# Editing a minibinder against YqfC

The target is sporulation protein YqfC from Halanaerobiales.

Target sequence: MEGLKKQFCDIFELSPEVVLDLPLLMMVGQQKIYLENHKGIALYQADEVKIRVKSGYLIVTGQDLVIEEIQTDHLSLSGKLTGLNYEQG

Starting binder sequence: SRERVEEIARELIDIFLEALKKRSPRMYNKFKDILEEELFKAMTSEDPDDIPDEELYKFLDQAFSGGFPFVFSIGDLAKLFKFFLKKILEEES

Predicted complex (target, then binder):
């Protein structure tokens, strides 16, 4: 039992050096994305939003994509999401 | 038993919520109640086809091994949590 709970816990742990600057992306309701630790918007179109993050870009593809909120350290995006890709910069 | 299923589900959700709290206090504070409610509901439902397959495991392993952003959805989390819940119950029987 503890071995399985340990394995489960390990899925969500990263080294402290990696965690501090990594983006954290959560998808809610299949039509919303919440992203923390972004570094700005590189492209904003109804079918593609390209977001700068540490060491690359997050590329969201879909339909009717709208940035609902954008702040210095987090943003939210809505629309019909069809793809999510990470491009190393 | 149903009580045991629910107990394990809450334990796994608590482990995740504590990890989320450490990773992003903002998301934890904003979404903890919604996440707890939705994950518990999804994990205790009688959906017959929601056990995660090998492809979900490979995706998560690649995401963490490559230093990619930590990315999750409630649906994917629920499938992963159900996988572990079933394995834990199997060890107990």
């Amino acid at each position: 039992m503890e071995g399985l709970k340990k394995q489960f816990c390990d899925i969500f742990e990263l080294s402290p050096e990696v965690v501090l600057d990594l983006p954290l992306l959560m998808m809610v309701g299949q039509q919303k994305i919440y992203l923390e630790n972004h570094k700005g918007i590189a492209l904003y179109q109804a079918d593609e939003v390209k977001i700068r993050v540490k060491s690359g870009y997050l590329i969201v593809t879909g339909q009717d994509l709208v940035i609902e909120e954008i702040q210095t350290d987090h943003l939210s995006l809505s629309g019909k999401l069809t793809g999510l890709n990470y491009e190393q910069g | 038993s149903r009580e045991r299923v629910e107990e394990i589900a809450r334990e796994l959700i608590d482990i995740f919520l504590e990890a989320l709290k450490k990773r992003s206090p903002r998301m934890y504070n904003k979404f903890k109640d919604i996440l707890e409610e939705e994950l518990f509901k999804a994990m205790t439902s009688e959906d017959p086809d929601d056990i995660p397959d090998e492809e979900l495991y490979k995706f998560l392993d690649q995401a963490f091994s490559g230093g990619f952003p930590f990315v999750f959805s409630i649906g994917d989390l629920a499938k992963l949590f159900k996988f572990f819940l079933k394995k834990i119950l199997e060890e107990e029987s």

All structures and binding effects described here are computed, not measured.

## 1. Ile74Leu

Ile74, in the binder's fourth helix, only grazes target Met27 and Val28. Changing it to leucine is predicted to be neutral, so the starting design remains the incumbent, the best design so far. Leucine brushes target Met27, and one marginal contact probably just replaces another.

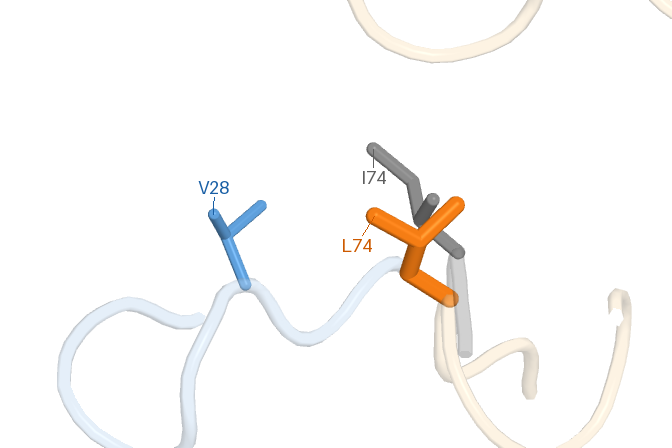
Ile74Leu, with the old side chain in gray, the new one in orange and target Val28 in blue. The close-ups each come from a single predicted structure, whose polar contacts are dashed; the text goes by what most predictions agree on, which may be fewer bonds.

## 2. Phe64Gln/Phe81Ala

Binder Phe64, in the third helix, rests on target Ile11, while Phe81, in the fourth, meets target Phe8 and Phe12. The pair gives a predicted gain and becomes the incumbent. Gln64 has no stable partner, Ala81 retains target Phe8, and binder Ile88 now reaches target Lys5. Less bulk may let the helices settle closer, though neither edit is tested alone.

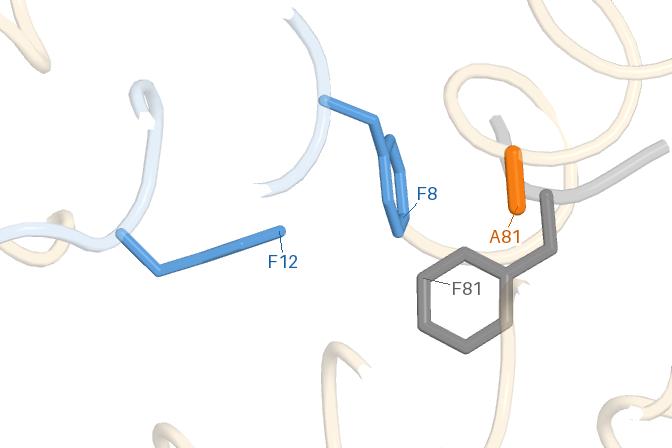
Phe81Ala with target Phe8 and Phe12.

## 3. Leu12Phe

Leu12, in the binder's first helix, lies against target Phe8. With phenylalanine here, predicted affinity decreases, and leucine stays. The binder can no longer be placed reliably; possibly the ring is too large for the space beside target Phe8.

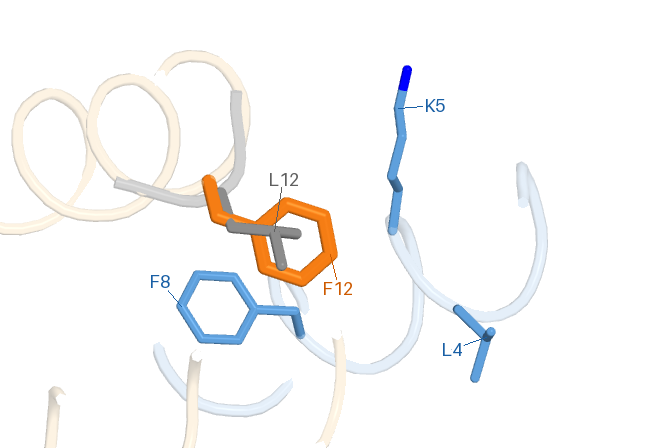
Leu12Phe with target Leu4, Lys5 and Phe8.

## 4. Ile88Glu/Glu91Lys

Near the end of the binder's fourth helix, Ile88 touches target Leu4 and Lys5, and Glu91 touches target Leu4. The variant scores far below the incumbent and is discarded. No dependable complex emerges. Putting a charge into the nonpolar contact made by Ile88 is a plausible cause, but the charge reversal at 91 may contribute.

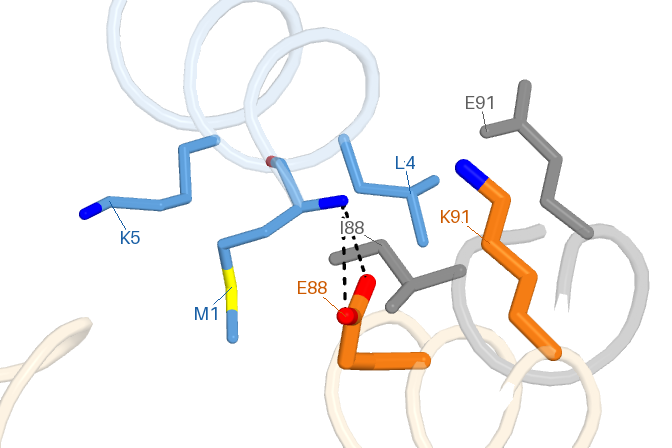
Ile88Glu/Glu91Lys with target Met1, Leu4 and Lys5.

## 5. Phe72Pro

Phe72, in the binder's strand, contacts target Leu24 and Met26 and forms backbone hydrogen bonds with target Leu25 and Met27. Proline is predicted to be strongly deleterious and is rejected. The bound arrangement becomes uncertain. Proline lacks an amide hydrogen and restricts the backbone, so it probably disrupts the strand pairing.

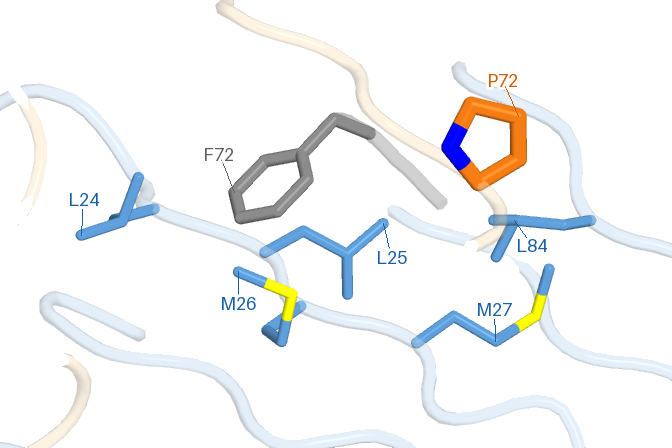
Phe72Pro with target Leu24, Leu25, Met26 and Met27.

## 6. Ala81Tyr/Lys87Met

In the binder's fourth helix, Ala81 sits against target Phe8 and Lys87 against target Leu4. A large predicted loss leaves the incumbent in place. There is no reliable structure to inspect. Crowding by tyrosine would fit the gain in variant 2, where position 81 shrinks, but both comparisons include a second edit.

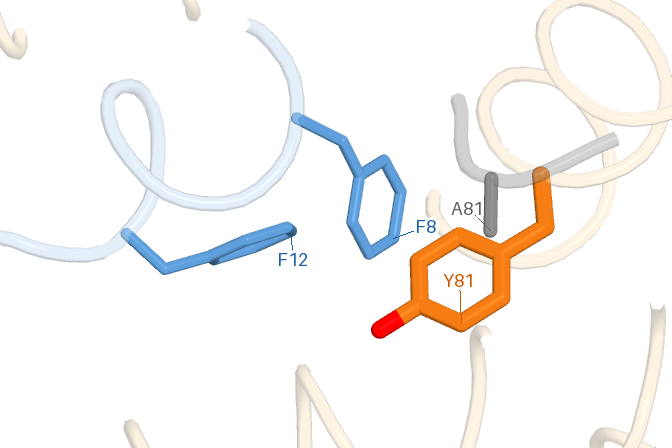
Ala81Tyr with target Phe8 and Phe12.

## 7. Ala63Val/Phe70Gln

Binder Ala63, in the third helix, touches target Ile11, and strand residue Phe70 pairs through its backbone with target Leu25. The variant scores about level with the incumbent and is not adopted. Both contacts persist. Position 70 probably tolerates glutamine because its backbone hydrogen bonding does not require a ring.

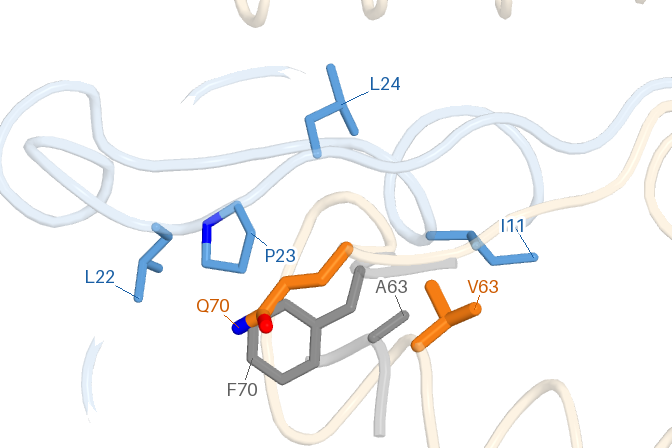
Ala63Val/Phe70Gln with target Ile11, Leu22, Pro23 and Leu24.

## 8. Leu80Ser

Leu80, in the binder's fourth helix, nestles against target Phe8 and Ile11. Serine is expected to hurt, so leucine is retained. The binder's placement becomes doubtful, perhaps because a short polar side chain cannot cover these nonpolar residues.

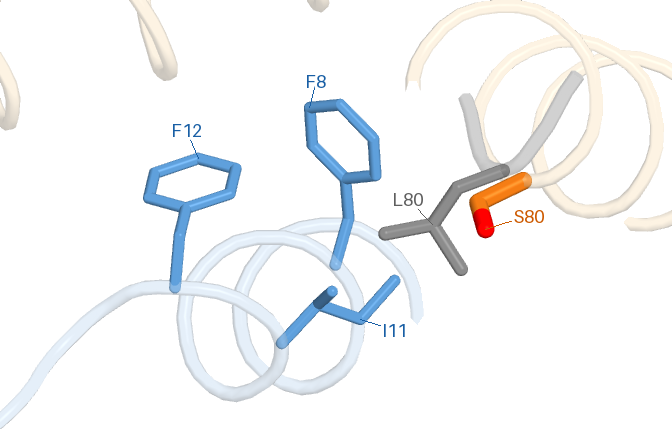
Leu80Ser with target Phe8, Ile11 and Phe12.

## 9. Gly66Lys

Gly66, in the loop before the binder's strand, skims target Leu14, Val18 and Leu22. Lysine leaves predicted affinity essentially unchanged and is not kept. It brushes only target Leu22, while binder Phe31 picks up target Val28. This loop position appears to accept a long side chain without profiting from it.

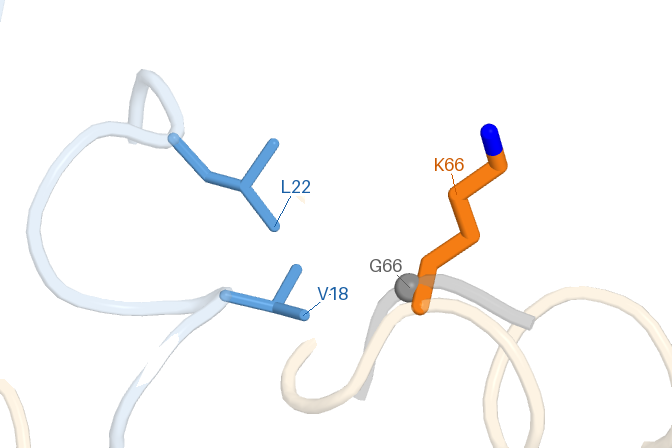
Gly66Lys with target Val18 and Leu22.

## 10. Glu91Asn

Glu91, near the binder's C terminus, leans on target Leu4. The edit is predicted to be neutral, and the incumbent stands. Asparagine makes only glancing contact with target Met1 and Leu4, and binder Phe70 adds a backbone hydrogen bond to target Pro23. Neither the charge nor the reach of Glu91 seems essential.

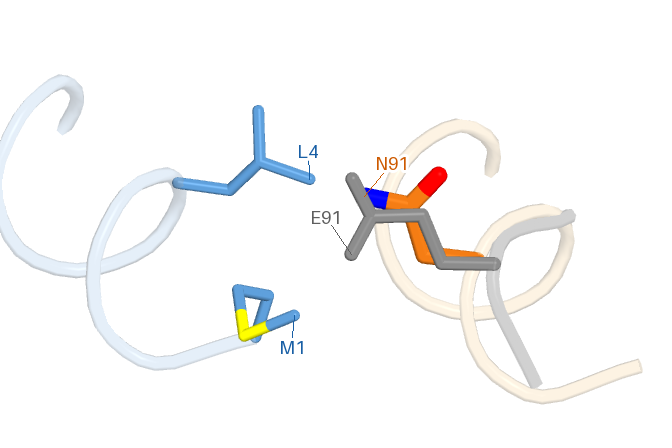
Glu91Asn with target Met1 and Leu4.

## 11. Leu12Lys/Phe70Gln

Binder Leu12 contacts target Phe8, and Phe70 pairs with the backbone of target Leu25. Together the edits bring a predicted loss and are dropped. No trustworthy complex is obtained. Because Gln70 is tolerated in variant 7, suspicion falls on lysine, which would bring a charge into a nonpolar contact. Alongside variant 3, this suggests that both size and polarity matter at binder position 12.

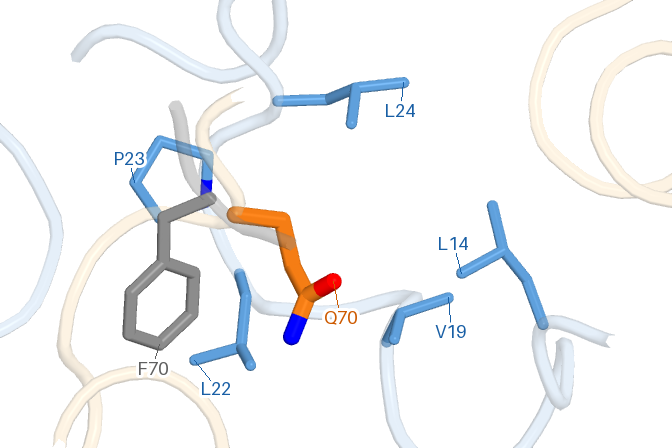
Phe70Gln with target Leu14, Val19, Leu22, Pro23 and Leu24.

## 12. Arg23Ile

Arg23, ending the binder's first helix, lies across target Leu14 and Leu24 and hydrogen-bonds to the backbone of target Leu22. Predicted affinity increases with isoleucine, and this variant becomes the incumbent.

Ile23 keeps both leucine contacts without the hydrogen bond, suggesting that this patch suits a compact, uncharged side chain. Shifts elsewhere may also matter: binder Phe16 gains target Phe8, Phe31 gains target Val28, and Phe70 bonds to the backbone of target Pro23. Binder Lys30 loses its salt bridge to target Glu69, and Ser73 leaves target Met27.

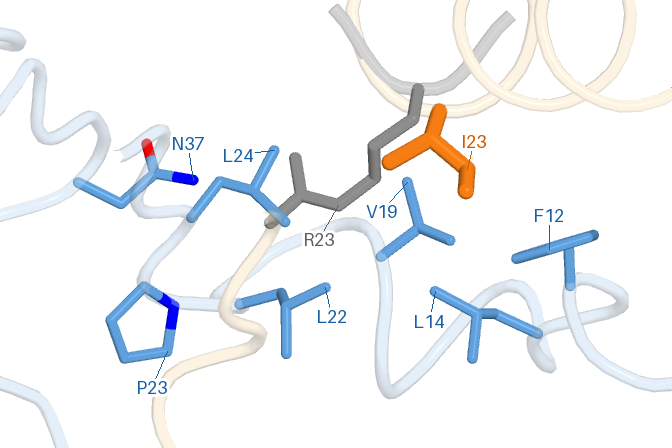
Arg23Ile with target residues including Leu14, Leu22 and Leu24.

## 13. Ser24Gln/Phe68Glu

Both positions lie in binder loops, where Ser24 hydrogen-bonds to target Glu36 and Phe68 rests on target Tyr86. The variant scores below the incumbent and is set aside.

Gln24 touches target Leu24 and Glu36 but lacks the hydrogen bond, while Glu68 still meets target Tyr86. Among other shifts, binder Lys30 regains its salt bridge and Phe70 loses target Leu14. The missing serine bond may be responsible, although the new charge at 68 cannot be excluded.

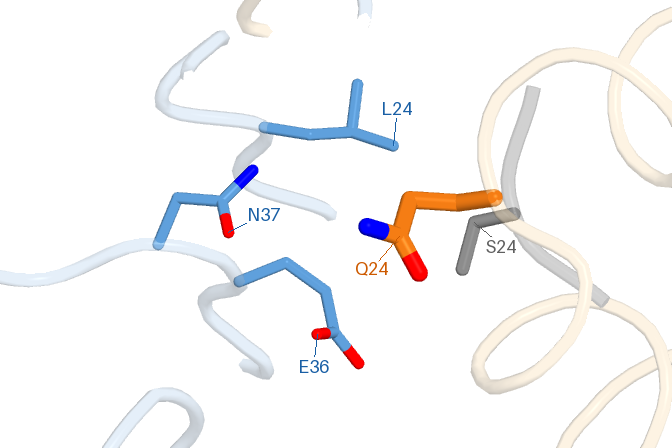
Ser24Gln with target Leu24, Glu36 and Asn37.

## 14. Phe68Thr/Phe72Ile

Binder Phe68 contacts target Tyr86, while Phe72 lies on target Met26 and pairs with target Leu25 and Met27. These edits are predicted to be beneficial, and both pass into the incumbent.

The new residues preserve all those contacts, and binder Phe16 loses target Phe8, so contacts alone do not explain the gain. Isoleucine is beta-branched and may favor the strand conformation, but its effect cannot be separated from that of threonine.

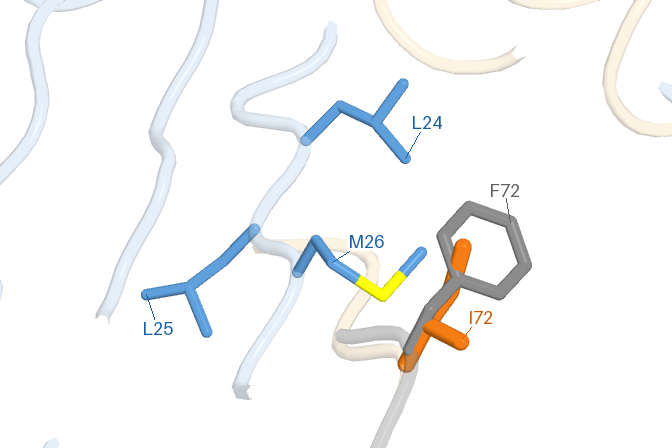
Phe72Ile with target Leu24, Leu25 and Met26.

## 15. Ser24His/Glu91Met

Binder Ser24 makes a hydrogen bond to target Glu36, and Glu91 adjoins target Leu4. Predicted affinity decreases sharply, and neither edit is kept. The complex is too uncertain to interpret. Since position 91 tolerates asparagine and both variants lacking Ser24 lose ground, histidine is the likelier cause, though methionine is not tested alone.

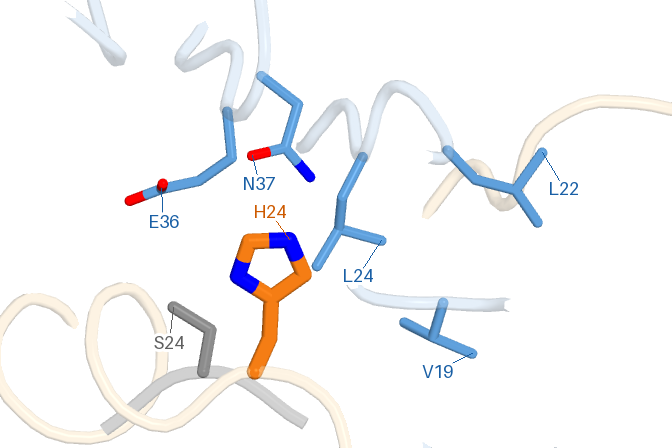
Ser24His with target residues including Leu24, Glu36 and Asn37.

## 16. Phe84Leu

Phe84, in the binder's fourth helix, spans target Leu4, Gln7, Phe8 and Ile11. This single edit produces a large predicted loss, so phenylalanine stays. No convincing bound arrangement remains. Leucine is also hydrophobic, which suggests that the breadth of the ring is needed to cover successive turns of the target helix.

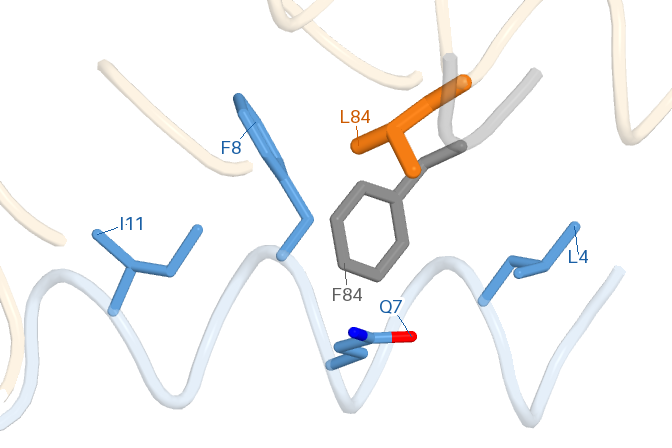
Phe84Leu with target Leu4, Gln7, Phe8 and Ile11.

## 17. Met27Leu/Ile34Leu

In the binder's second helix, Met27 reaches target Leu24, Met26, Tyr34 and Glu36, whereas binder Ile34 has no consistent target contact. The pair is expected to hurt and is rejected.

Binder Leu27 misses target Tyr34, binder Leu34 still has no steady partner, and binder Leu35 loses target Met26. Flexible methionine may fit this sheet surface better than branched leucine, though the other edit could act by shifting the helix.

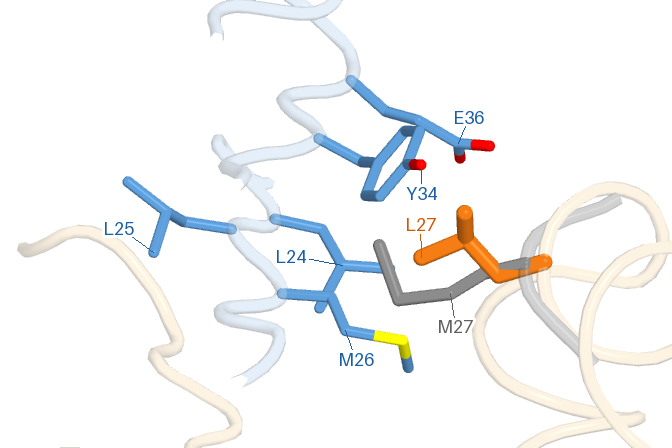
Binder Met27Leu with target Leu24, Leu25, Met26, Tyr34 and Glu36.

## 18. Arg26Gly/Phe31Ile

Arg26, in the binder's second helix, forms salt bridges with target Glu36 and Asp73 and touches target Tyr34 and His74. Binder Phe31 covers target Met26, Val28 and Tyr34. The variant scores far below the incumbent, which stands.

Gly26 scarcely reaches target Glu36, Ile31 loses target Val28, and binder Leu35 loses target Met26. New contacts from binder Lys30 to target Glu69 and His74 evidently do not compensate. The lost salt bridges, the poor helix propensity of glycine and the missing ring may all contribute.

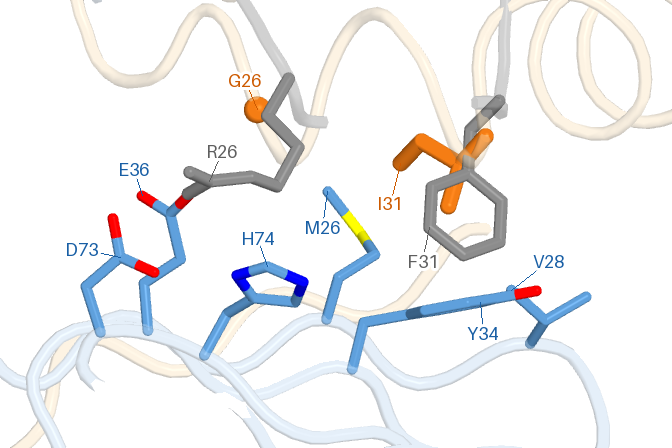
Arg26Gly/Phe31Ile with target Met26, Val28, Tyr34, Glu36, Asp73 and His74.

## 19. Thr68Gly

Thr68, in the loop leading into the binder's strand, sits against target Tyr86. Glycine gives a predicted gain and enters the incumbent.

Gly68 only grazes target Leu22 and Tyr86, so its own contacts do not explain the result. Its backbone freedom may ease the turn into the strand. In the resulting complex, the backbone of binder Gly67 hydrogen-bonds to target Tyr86.

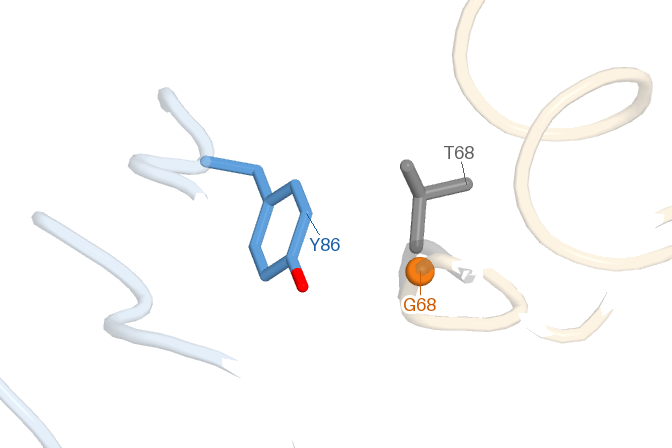
Thr68Gly with target Tyr86.

## The final design

Variant 19 is the best overall and scores far above the starting design in predicted binding. It carries Arg23Ile/Phe64Gln/Phe68Gly/Phe72Ile/Phe81Ala.

Final binder sequence: SRERVEEIARELIDIFLEALKKISPRMYNKFKDILEEELFKAMTSEDPDDIPDEELYKFLDQAQSGGGPFVISIGDLAKLAKFFLKKILEEES

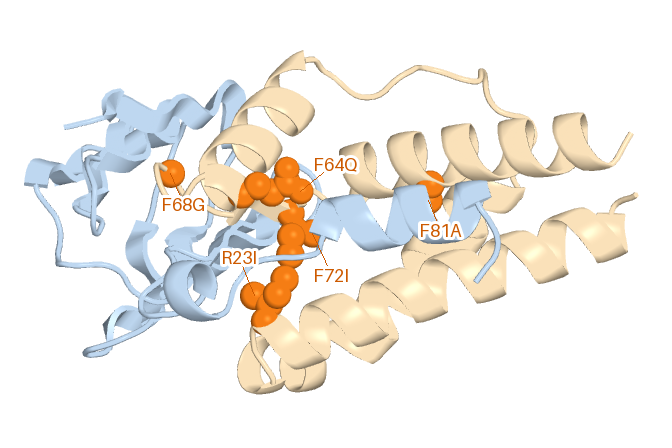
The final complex, with the target in pale blue, the binder in pale orange and side chains that differ from the start as orange spheres.

## What this target wants from a binder

Against the target helix bearing Leu4, Phe8, Ile11 and Phe12, the predictions favor a nonpolar face with carefully matched sizes. Single edits support leucine at binder positions 12 and 80 and phenylalanine at 84. Paired edits suggest a small residue at 81 and isoleucine at 88. Binder Gln64, introduced alongside Ala81, hydrogen-bonds to the backbone of target Ile11 in the final model.

Along target Leu25 to Met27, the predictions favor a binder strand at positions 70 to 74 with its backbone available for pairing. Isoleucine serves at 72, and glycine is preferred at 68 in the approaching loop.

Near target Leu14 and Leu24, isoleucine is favored over arginine at binder position 23. Evidence from paired edits also supports keeping binder Met27 and Phe31 over target Met26 and Tyr34, with binder Ser24 and Arg26 as polar partners for the acidic patch at target Glu36 and Asp73.

The predictions argue against proline in the strand, polar or charged residues in the nonpolar face, and extra bulk at binder positions 12 and probably 24 and 81. The edits tried at 63, 66 and 74, and asparagine at 91, offer no expected advantage.